Engineer: The target is a copper chaperone from Acetobacteraceae, or possibly one domain of it. The site is a largely helical surface rich in alanine and glycine, bordered by loops and charged residues.

The target sequence is: MMRFTIENMNCGGCAKGVTATVKAADPSAEIEVQLDRKEITVSGGRTDSDALRGALQAAGWKAETAPA

The starting antibody Fv is: VH: QVQLVQSGAEVKKPGSSVKVSCKASGYTSTYALVSWVRQAPGQGLEYLGIILLATLNANYNEKFKGRVTITADKSTSTAYMELSSLRSEDTAVYYCARLDFYSSRTGEQPYVWGQGTMVTVSS VL: DVVMTQSPLSLPVTLGQPASISCRSSQSDDDEYGKITRYWFQQRPGQSPRRLIYKVSNRDSGVPDRFSGSGSGTDFTLKISRVEAEDVGVYYCMQIVLFLQTFGQGTKLEIK

In silico complex, binder last:
Amino acid sequence: MMRFTIENMNCGGCAKGVTATVKAADPSAEIEVQLDRKEITVSGGRTDSDALRGALQAAGWKAETAPA
Amino acid sequence: QVQLVQSGAEVKKPGSSVKVSCKASGYTSTYALVSWVRQAPGQGLEYLGIILLATLNANYNEKFKGRVTITADKSTSTAYMELSSLRSEDTAVYYCARLDFYSSRTGEQPYVWGQGTMVTVSS
Amino acid sequence: DVVMTQSPLSLPVTLGQPASISCRSSQSDDDEYGKITRYWFQQRPGQSPRRLIYKVSNRDSGVPDRFSGSGSGTDFTLKISRVEAEDVGVYYCMQIVLFLQTFGQGTKLEIK
Repeated sequence: MMRFTIENMNCGGCAKGVTATVKAADPSAEIEVQLDRKEITVSGGRTDSDALRGALQAAGWKAETAPA
Repeated sequence: QVQLVQSGAEVKKPGSSVKVSCKASGYTSTYALVSWVRQAPGQGLEYLGIILLATLNANYNEKFKGRVTITADKSTSTAYMELSSLRSEDTAVYYCARLDFYSSRTGEQPYVWGQGTMVTVSS
Repeated sequence: DVVMTQSPLSLPVTLGQPASISCRSSQSDDDEYGKITRYWFQQRPGQSPRRLIYKVSNRDSGVPDRFSGSGSGTDFTLKISRVEAEDVGVYYCMQIVLFLQTFGQGTKLEIK
């Protein structure tokens, strides 16, 4: 299970946007969004946390890895 | 500092396929994406699709979905674009471009283009 | 589908005079599909495109300070304060959202 904080996840549609980003980067991943804490958890995917953080950042999300 | 070198020009017949390569040299990592863009003679830039190098997952412009396949080989730092069922309208220069999201010392993410590959489709 | 519309498509400019290129996106910065990033590219005759501006207003390394970008929402502008002979070429706006890249039609800048 991977965990990220996303500093700019600050809008009503951000949960959908982050979810779409994760699914586009890794379709096998499962994601839960904690919008009030600006966090996501990702499980079941094919990639590591550094690669997914990078994909999130490439899509414009200010994502950082966090302890699980 | 990353440089992209593409494969050479191709002349193809309608109905055939073309596969263009894009080799990265210099500082490279899997924390990057490679996009493919084409430009028909005298025309603007047209996006084909992208591959995320960490997952090898590709995403396509819907216009080309079904005819374009984008892949990569991490061991050779080479991305590929294959376009099938070629028509004369596919005559264009095909570019690869790399966005590196691994942070640099300057805080910029490099965005680098290959030199282009001319693909001519004629009978 | 997202559309990027550039204006003008042809821009003859007297050497040393300013130039301004507009780009309008059918998609606002506020977007339920993710954050939108906006770019400007220059393509000199016979060359590959190169990035001038990233994230609306940041000049790429080696880009002269006579180039500036601005905008928000759906409207973005590239300005050249004083056009030089080396600025001849085609300028493209582009946006990225969910890894989808959309280019404007291009603006051909010429010295008249």

Analyst: All structures and binding outcomes here come from computation rather than measurement. HC and LC mark the binder's heavy and light chains, each numbered sequentially rather than by an antibody scheme.

Engineer: The first candidate has HC Y31L and HC F101Q. The tyrosine rests on target D50 and A51, the phenylalanine on target G54, A55 and A58. Is it worth synthesizing for tighter binding?

Analyst: No, it is predicted to bind worse. No reliable pose emerges, so the new contacts are unknown. Removing two aromatic rings may leave too little surface against the helix.

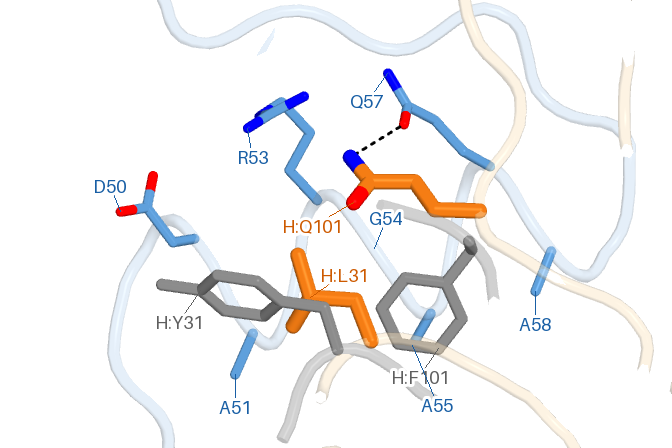
HC Y31L and HC F101Q near target D50, A51, G54, A55 and A58, with old side chains gray, new ones orange and target residues blue. Throughout, dashed lines are the polar contacts of just the one model drawn; the text follows the consensus of the predictions, so the two can differ.

Engineer: HC Y31R replaces that same tyrosine, and LC F99H replaces a ring touching target A24, A55 and A59. Weaker or stronger?

Analyst: Weaker, by prediction, again without a dependable pose. Polar histidine may suit the alanine patch poorly, but the two effects cannot be separated.

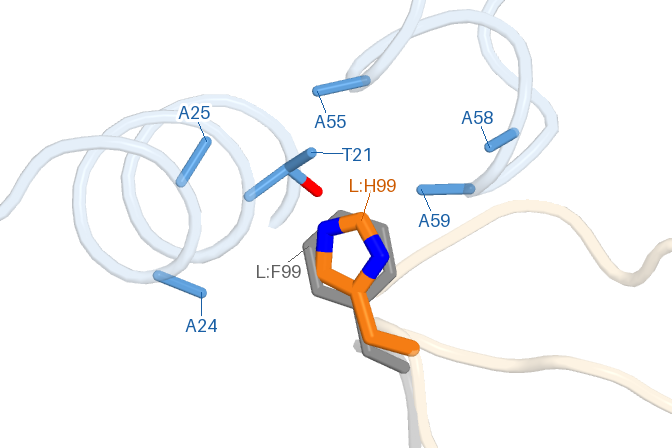
LC F99H beside target T21, A24, A55 and A59.

Engineer: Take LC E32S with LC K35R. The glutamate touches target G13, forms a salt bridge with K16 and bonds backbone to backbone with G17. The lysine hydrogen-bonds to target N8's backbone and lies against G60 and W61. Is the pair expected to enhance or reduce affinity?

Analyst: Expected to do neither. Serine makes no lasting contact, arginine keeps only target G60 and W61, and HC Y31 gains target D48. The lost polar bonds may be worth little where water competes for them.

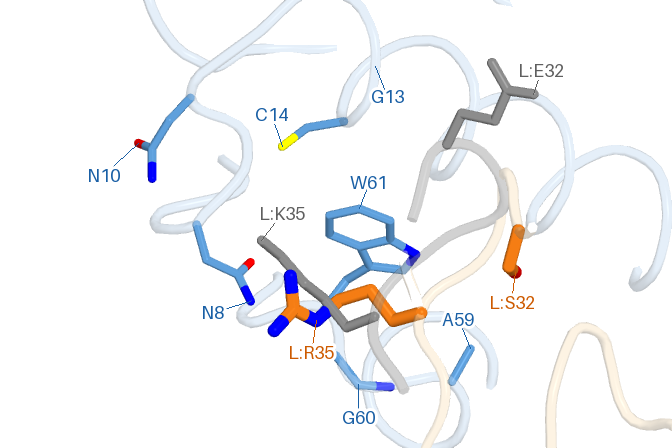
LC E32S and LC K35R near target N8, G13, G60 and W61.

Engineer: LC G34W replaces a glycine that grazes target G17 and W61, and LC K35V replaces that same lysine. Worth making for tighter binding?

Analyst: Probably not; predicted binding looks unchanged. Tryptophan finds no stable contact, while valine still meets target G60 and W61. LC E32 loses its salt bridge and backbone bond, and HC Y31 gains target D48. Again, those polar bonds seem dispensable.

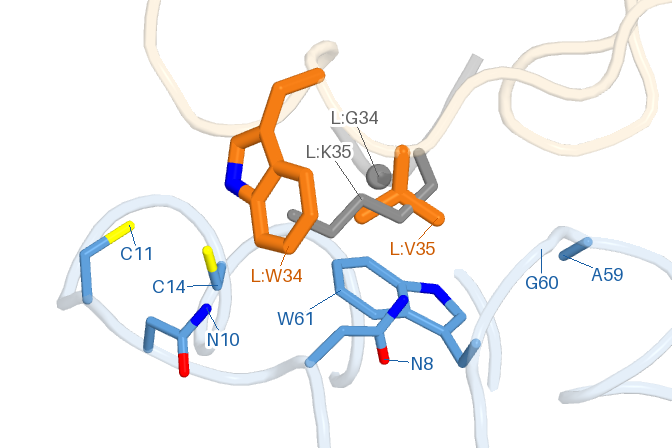
LC G34W and LC K35V near target N8, C14, G60 and W61.

Engineer: Next are HC L52F and HC N57Y. The leucine touches target A25; the asparagine bonds to target A24's backbone and touches P27. Weaker or stronger?

Analyst: Stronger in the prediction, so this becomes the parent, the design that further replacements build on. Phenylalanine covers target A24 and A25, while tyrosine keeps P27 without the hydrogen bond. HC Y31 gains target D48, LC F99 gains target A58, and LC E32 loses its backbone bond. Broad rings plausibly cover these small nonpolar residues better, though neither replacement earns sole credit.

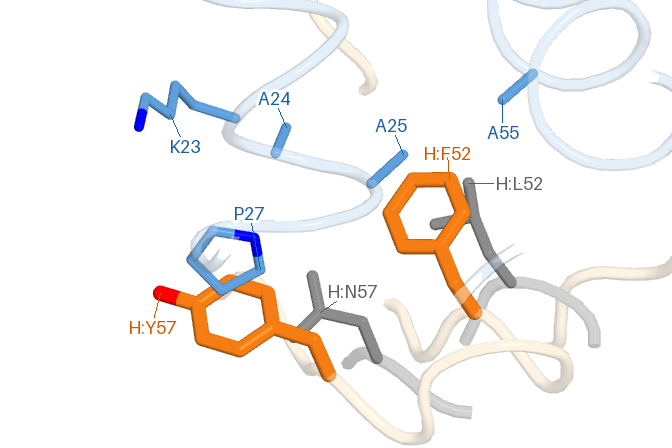
HC L52F and HC N57Y beside target A24, A25 and P27.

Engineer: HC F52Y adds a hydroxyl to that ring over target A24 and A25, and HC L99F replaces a leucine on target A58. Affinity-enhancing or affinity-reducing?

Analyst: Expected to be strongly reducing. Tyrosine moves to target G54 and A55, bonding to the backbones of A51 and A55, and the new phenylalanine holds no contact. HC T55 and HC N59 lose their bonds to the target backbone, and HC Y57 leaves target P27. The hydroxyl may draw its loop out of place in finding a partner.

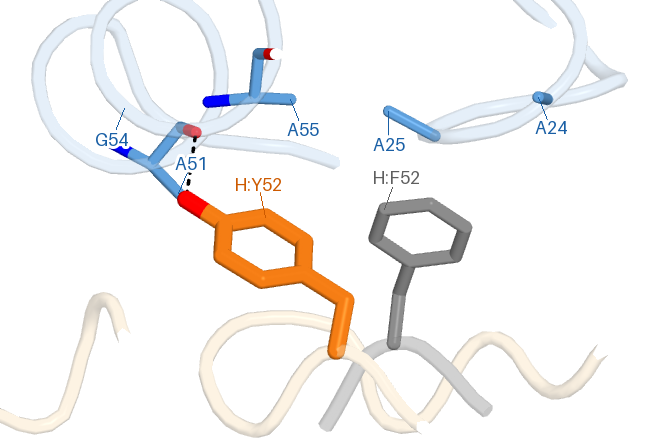
HC F52Y with target A24, A25, A51, G54 and A55.

Engineer: HC N59H replaces an asparagine bonded to target A24's backbone, and LC G34A replaces the glycine near target G17 and W61. Is that worth synthesizing?

Analyst: No, modelled binding is worse. Histidine keeps the bond and adds packing, while alanine holds no contact. LC K35 loses its bond to target N8, and LC F99 loses target A58. Added bulk may disturb the fit elsewhere.

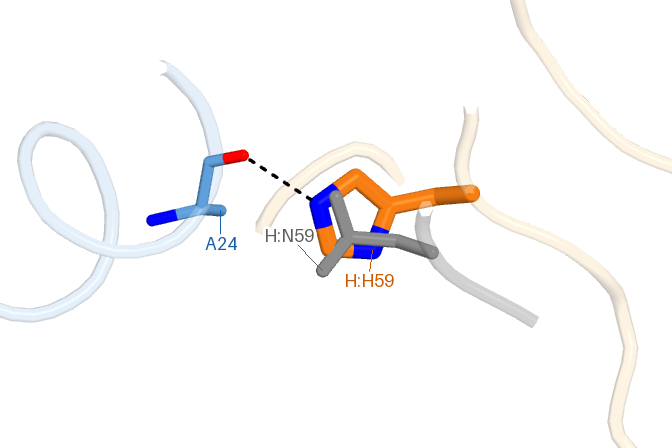
HC N59H beside target A24.

Engineer: In LC T37Q with LC F99V, the threonine skims target A58 and G60, and the phenylalanine spans target T21, A24, A55, A58 and A59. Weaker or stronger?

Analyst: Predicted weaker. Glutamine bonds to target A58's backbone and meets A59 and G60, but valine hardly reaches A24. It is probably too short to bridge the two helices as the ring does.

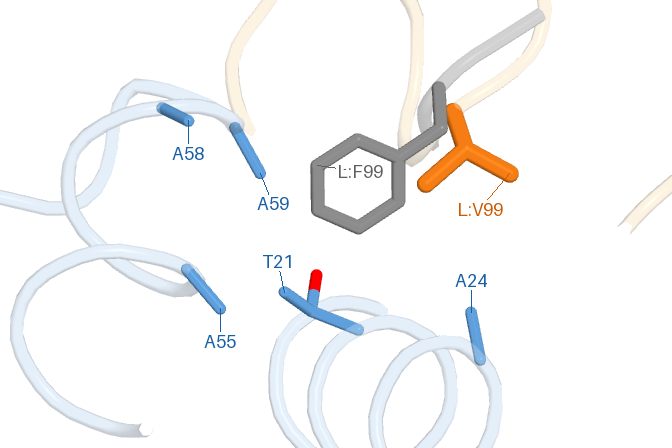
LC F99V with target T21, A24, A55, A58 and A59.

Engineer: HC S104M replaces a serine hydrogen-bonded to target Q57, and LC Y39G removes a ring just brushing target A58. Should affinity rise or fall?

Analyst: Neither is expected. Methionine only grazes target R53 and glycine has no stable contact, while HC Y57 gains a hydrogen bond and packing with target R46. That gain may offset the losses.

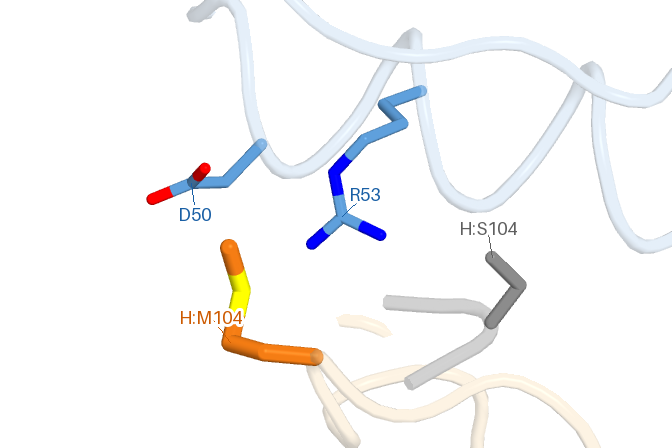
HC S104M near target D50 and R53, with the old binder overlaid on the new pose.

Engineer: HC N59M and LC K35L replace the side chains bonded to the backbones of target A24 and N8, respectively. Is this candidate worth making?

Analyst: No, it is computed to bind worse. Methionine rests on target A24 and leucine on G60 and W61, but both bonds disappear. HC F101 gains target A58, and LC Y33 gains target G17. Since earlier candidates tolerate losing the bond to target N8, the asparagine is the likelier loss to matter.

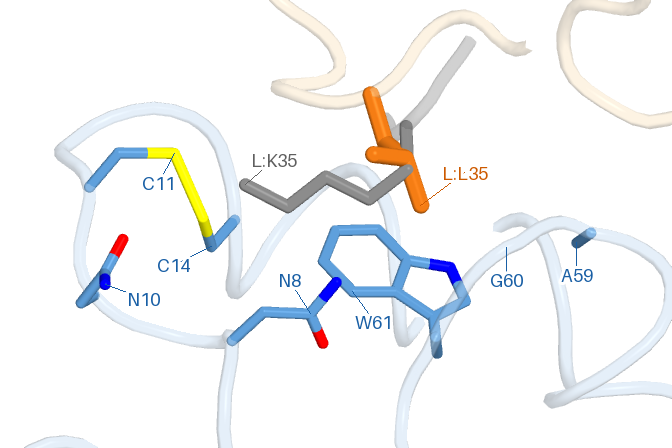
LC K35L near target N8, G60 and W61.

Engineer: HC F52L restores leucine in place of the ring on target A24 and A25, while HC S104R replaces the serine bonded to target Q57. Weaker or stronger?

Analyst: Much weaker, as modelled. Leucine sits on target A55, and arginine scarcely reaches E64. HC T55 and HC N59 lose their backbone partners, and HC Y57 loses target P27. This resembles the HC F52Y candidate, suggesting that phenylalanine seats this parent's loop.

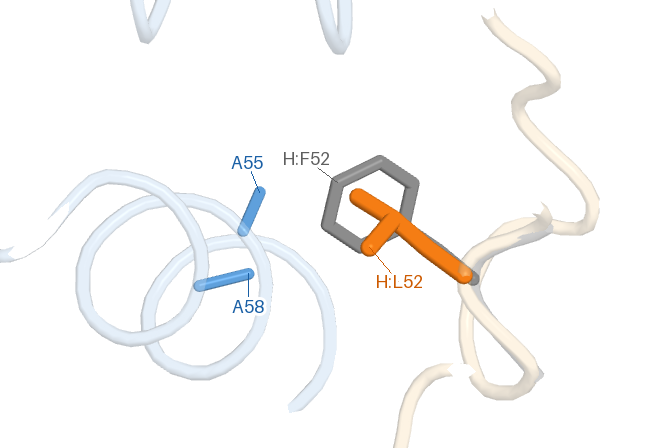
HC F52L near target A55 and A58, with the old binder overlaid on the new pose.

Engineer: Consider HC T55F with HC S104T. The original threonine bonds to target A25's backbone and touches D26 and T47; the serine bonds to target Q57. Enhancing or reducing?

Analyst: Expected to reduce affinity sharply. Phenylalanine spreads over target A25, D26, T47, A51 and A55 without the hydrogen bond, and the new threonine merely brushes R53. HC F52 loses target A24, LC K35 its bond to target N8, and LC F99 target A58. The ring may crowd a spot better suited to a small hydrogen-bond donor.

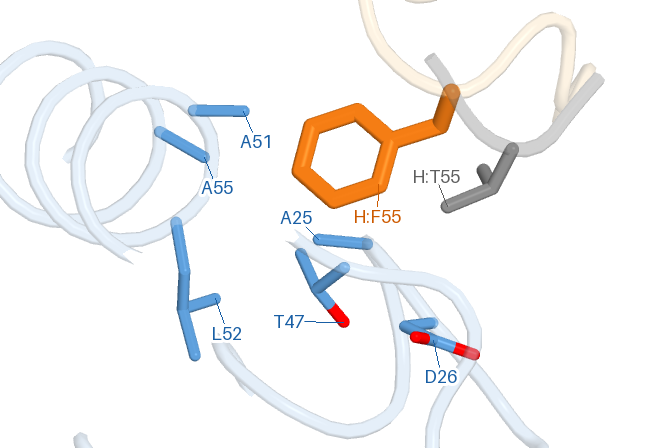
HC T55F among target A25, D26, T47, A51 and A55.

Engineer: Now HC Y31R joins LC K35R. The tyrosine bonds to target D48 and touches D50 and A51; the lysine bonds to target N8 and touches G60 and W61. Worth synthesizing?

Analyst: Yes, likely worth it: predicted binding improves, and this becomes the parent. HC R31 forms salt bridges with target D48 and D50 and still touches A51. LC R35 keeps the backbone bond and the packing on target G60 and W61, and HC Q109 gains target A58. Charge pairing is the plausible gain, though it is not isolated. The earlier setback with HC Y31R may reflect LC F99H or the different parent.

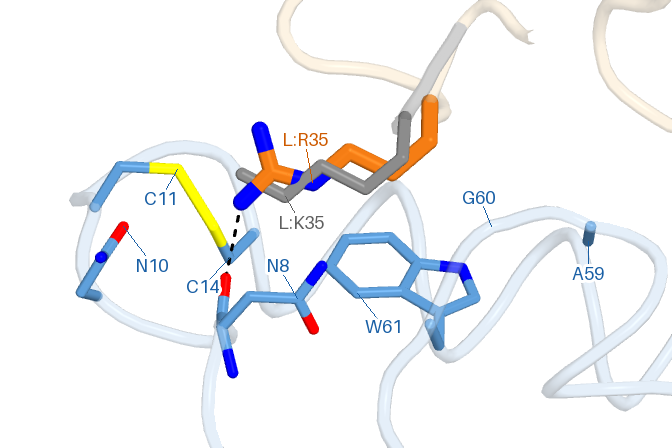
LC K35R near target N8, G60 and W61.

Engineer: HC T106S changes a residue with no lasting contact, and LC T37N changes one that skims target A58, A59 and G60. Weaker or stronger?

Analyst: Weaker, according to the prediction. Serine stays out of contact, and asparagine gains a bond to target A58's backbone. The contacts do not explain the decline.

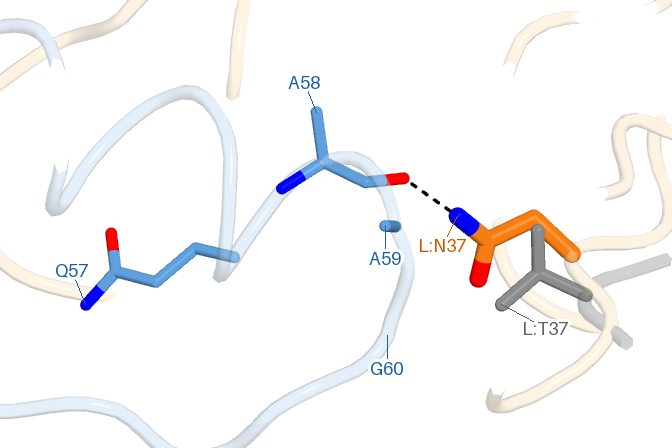
LC T37N beside target Q57, A58, A59 and G60.

Engineer: In HC Q109H with LC E32L, the glutamine bonds to target G54's backbone and touches A58, and the glutamate shares a backbone bond with target G17. Would affinity be enhanced or reduced?

Analyst: Expected to be reduced. Histidine keeps only target A58, and leucine has no settled contact. HC N59 and LC R35 lose their hydrogen bonds, and HC F101 trades target A51 for A58. The combined loss of backbone anchors probably matters.

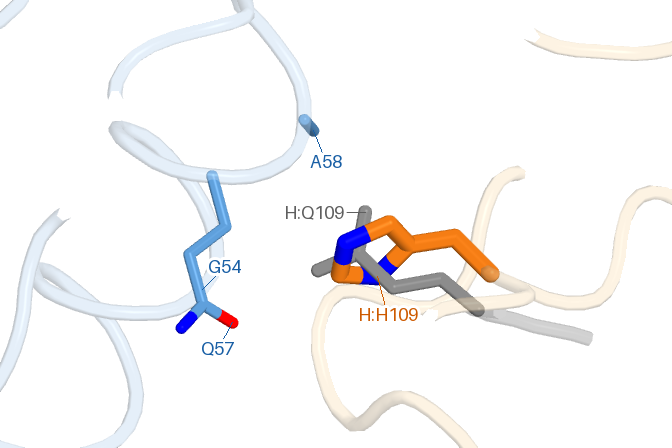
HC Q109H beside target G54, Q57 and A58.

Engineer: HC R31Y and HC F52L restore starting residues, replacing the arginine paired with target D48 and D50 and the ring on target A24 and A25. Worth making?

Analyst: No, predicted binding is far worse, and the pose shifts. Tyrosine touches target D50 and A51 without salt bridges, and leucine moves to A55. HC T55 loses target A25 and D26, and HC Y57 slides from target P27 to A24. New packing by HC L33 and HC A54 apparently cannot repay the lost charge pairing and displaced loop.

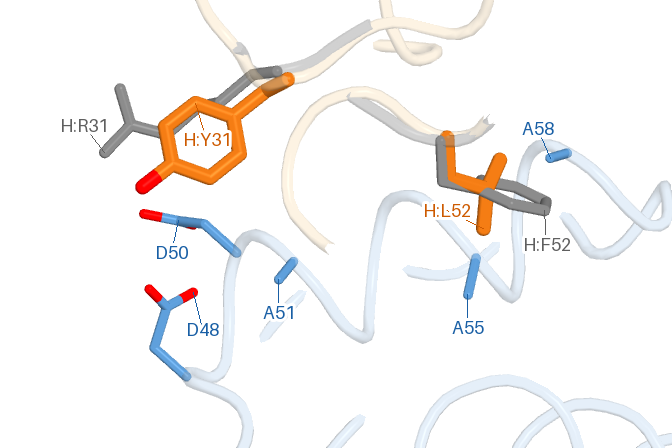
HC R31Y and HC F52L near target D48, D50, A51 and A55, with the old binder overlaid on the new pose.

Engineer: LC G34F and LC T37Y put rings where glycine grazes target G17 and W61 and threonine skims target A58 through G60. Weaker or stronger?

Analyst: Far weaker in the model. Phenylalanine meets target G17, tyrosine meets G60, and LC Y33 gains target G13, but LC K55 loses its bond to target Q57's backbone. Since an earlier candidate tolerates LC G34W, bulk at LC 37 is the likelier problem.

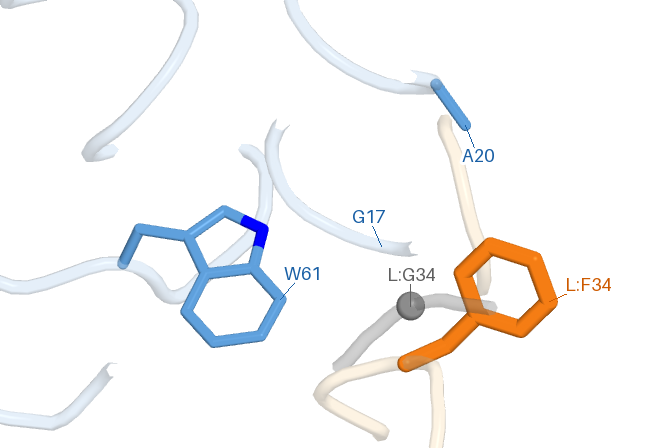
LC G34F near target G17, A20 and W61.

Engineer: HC T106S, at that noncontacting position, comes with LC E32D, shortening the residue whose backbone bonds to target G17. Enhancing or reducing?

Analyst: Expected to be neither, so the parent stays. Neither new residue holds a contact, suggesting again that the bond to target G17 matters little. Tolerating HC T106S here also points toward LC T37N as the earlier liability.

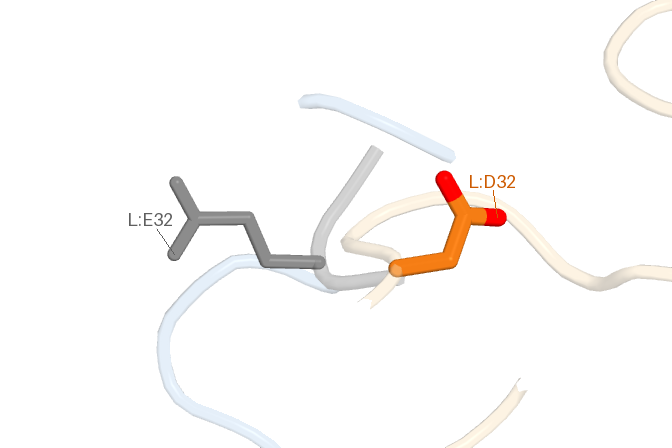
LC E32D, with the old binder overlaid on the new pose and no target residue close enough to draw.

Engineer: Which design is best overall?

Analyst: The one carrying HC Y31R, HC L52F, HC N57Y and LC K35R, which is predicted to bind far better than the start.

Its sequence is: VH: QVQLVQSGAEVKKPGSSVKVSCKASGYTSTRALVSWVRQAPGQGLEYLGIIFLATLYANYNEKFKGRVTITADKSTSTAYMELSSLRSEDTAVYYCARLDFYSSRTGEQPYVWGQGTMVTVSS VL: DVVMTQSPLSLPVTLGQPASISCRSSQSDDDEYGRITRYWFQQRPGQSPRRLIYKVSNRDSGVPDRFSGSGSGTDFTLKISRVEAEDVGVYYCMQIVLFLQTFGQGTKLEIK

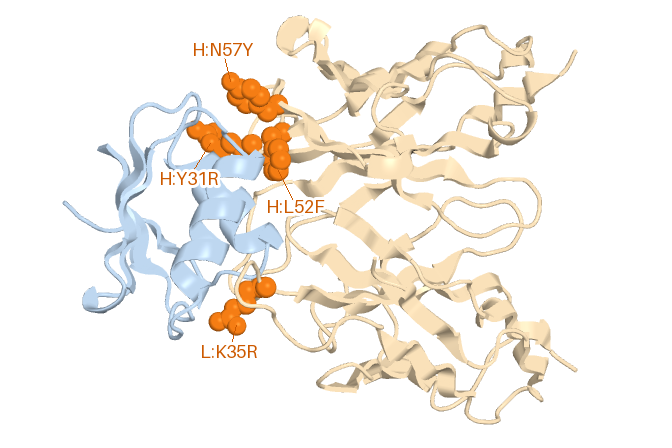
The whole final complex, with the target pale blue, the binder pale orange and side chains that differ from the start as orange spheres.

Engineer: What does this target want from a binder?

Analyst: The predictions favor aromatic cover for its alanine-rich helices, where small side chains leave room for flat rings: HC F52 on target A24 and A25, HC F101 on target A51, G54 and A55, and LC F99 across both helices. At the edges, they favor HC Y57 against target P27 and R46, a positive HC R31 beside target D48 and D50, and packing from LC 35 on target G60 and W61. They also favor keeping the polar HC T55, HC N59 and HC Q109, which bond to accessible target backbone.

Because the replacements come in pairs, individual roles remain inferences. LC 32 and HC 106 look comparatively tolerant. The predictions argue against shrinking the central rings, adding a hydroxyl at HC 52, or enlarging HC T55 or LC T37. An extra contact seldom appears to help when it costs the neighboring residues theirs.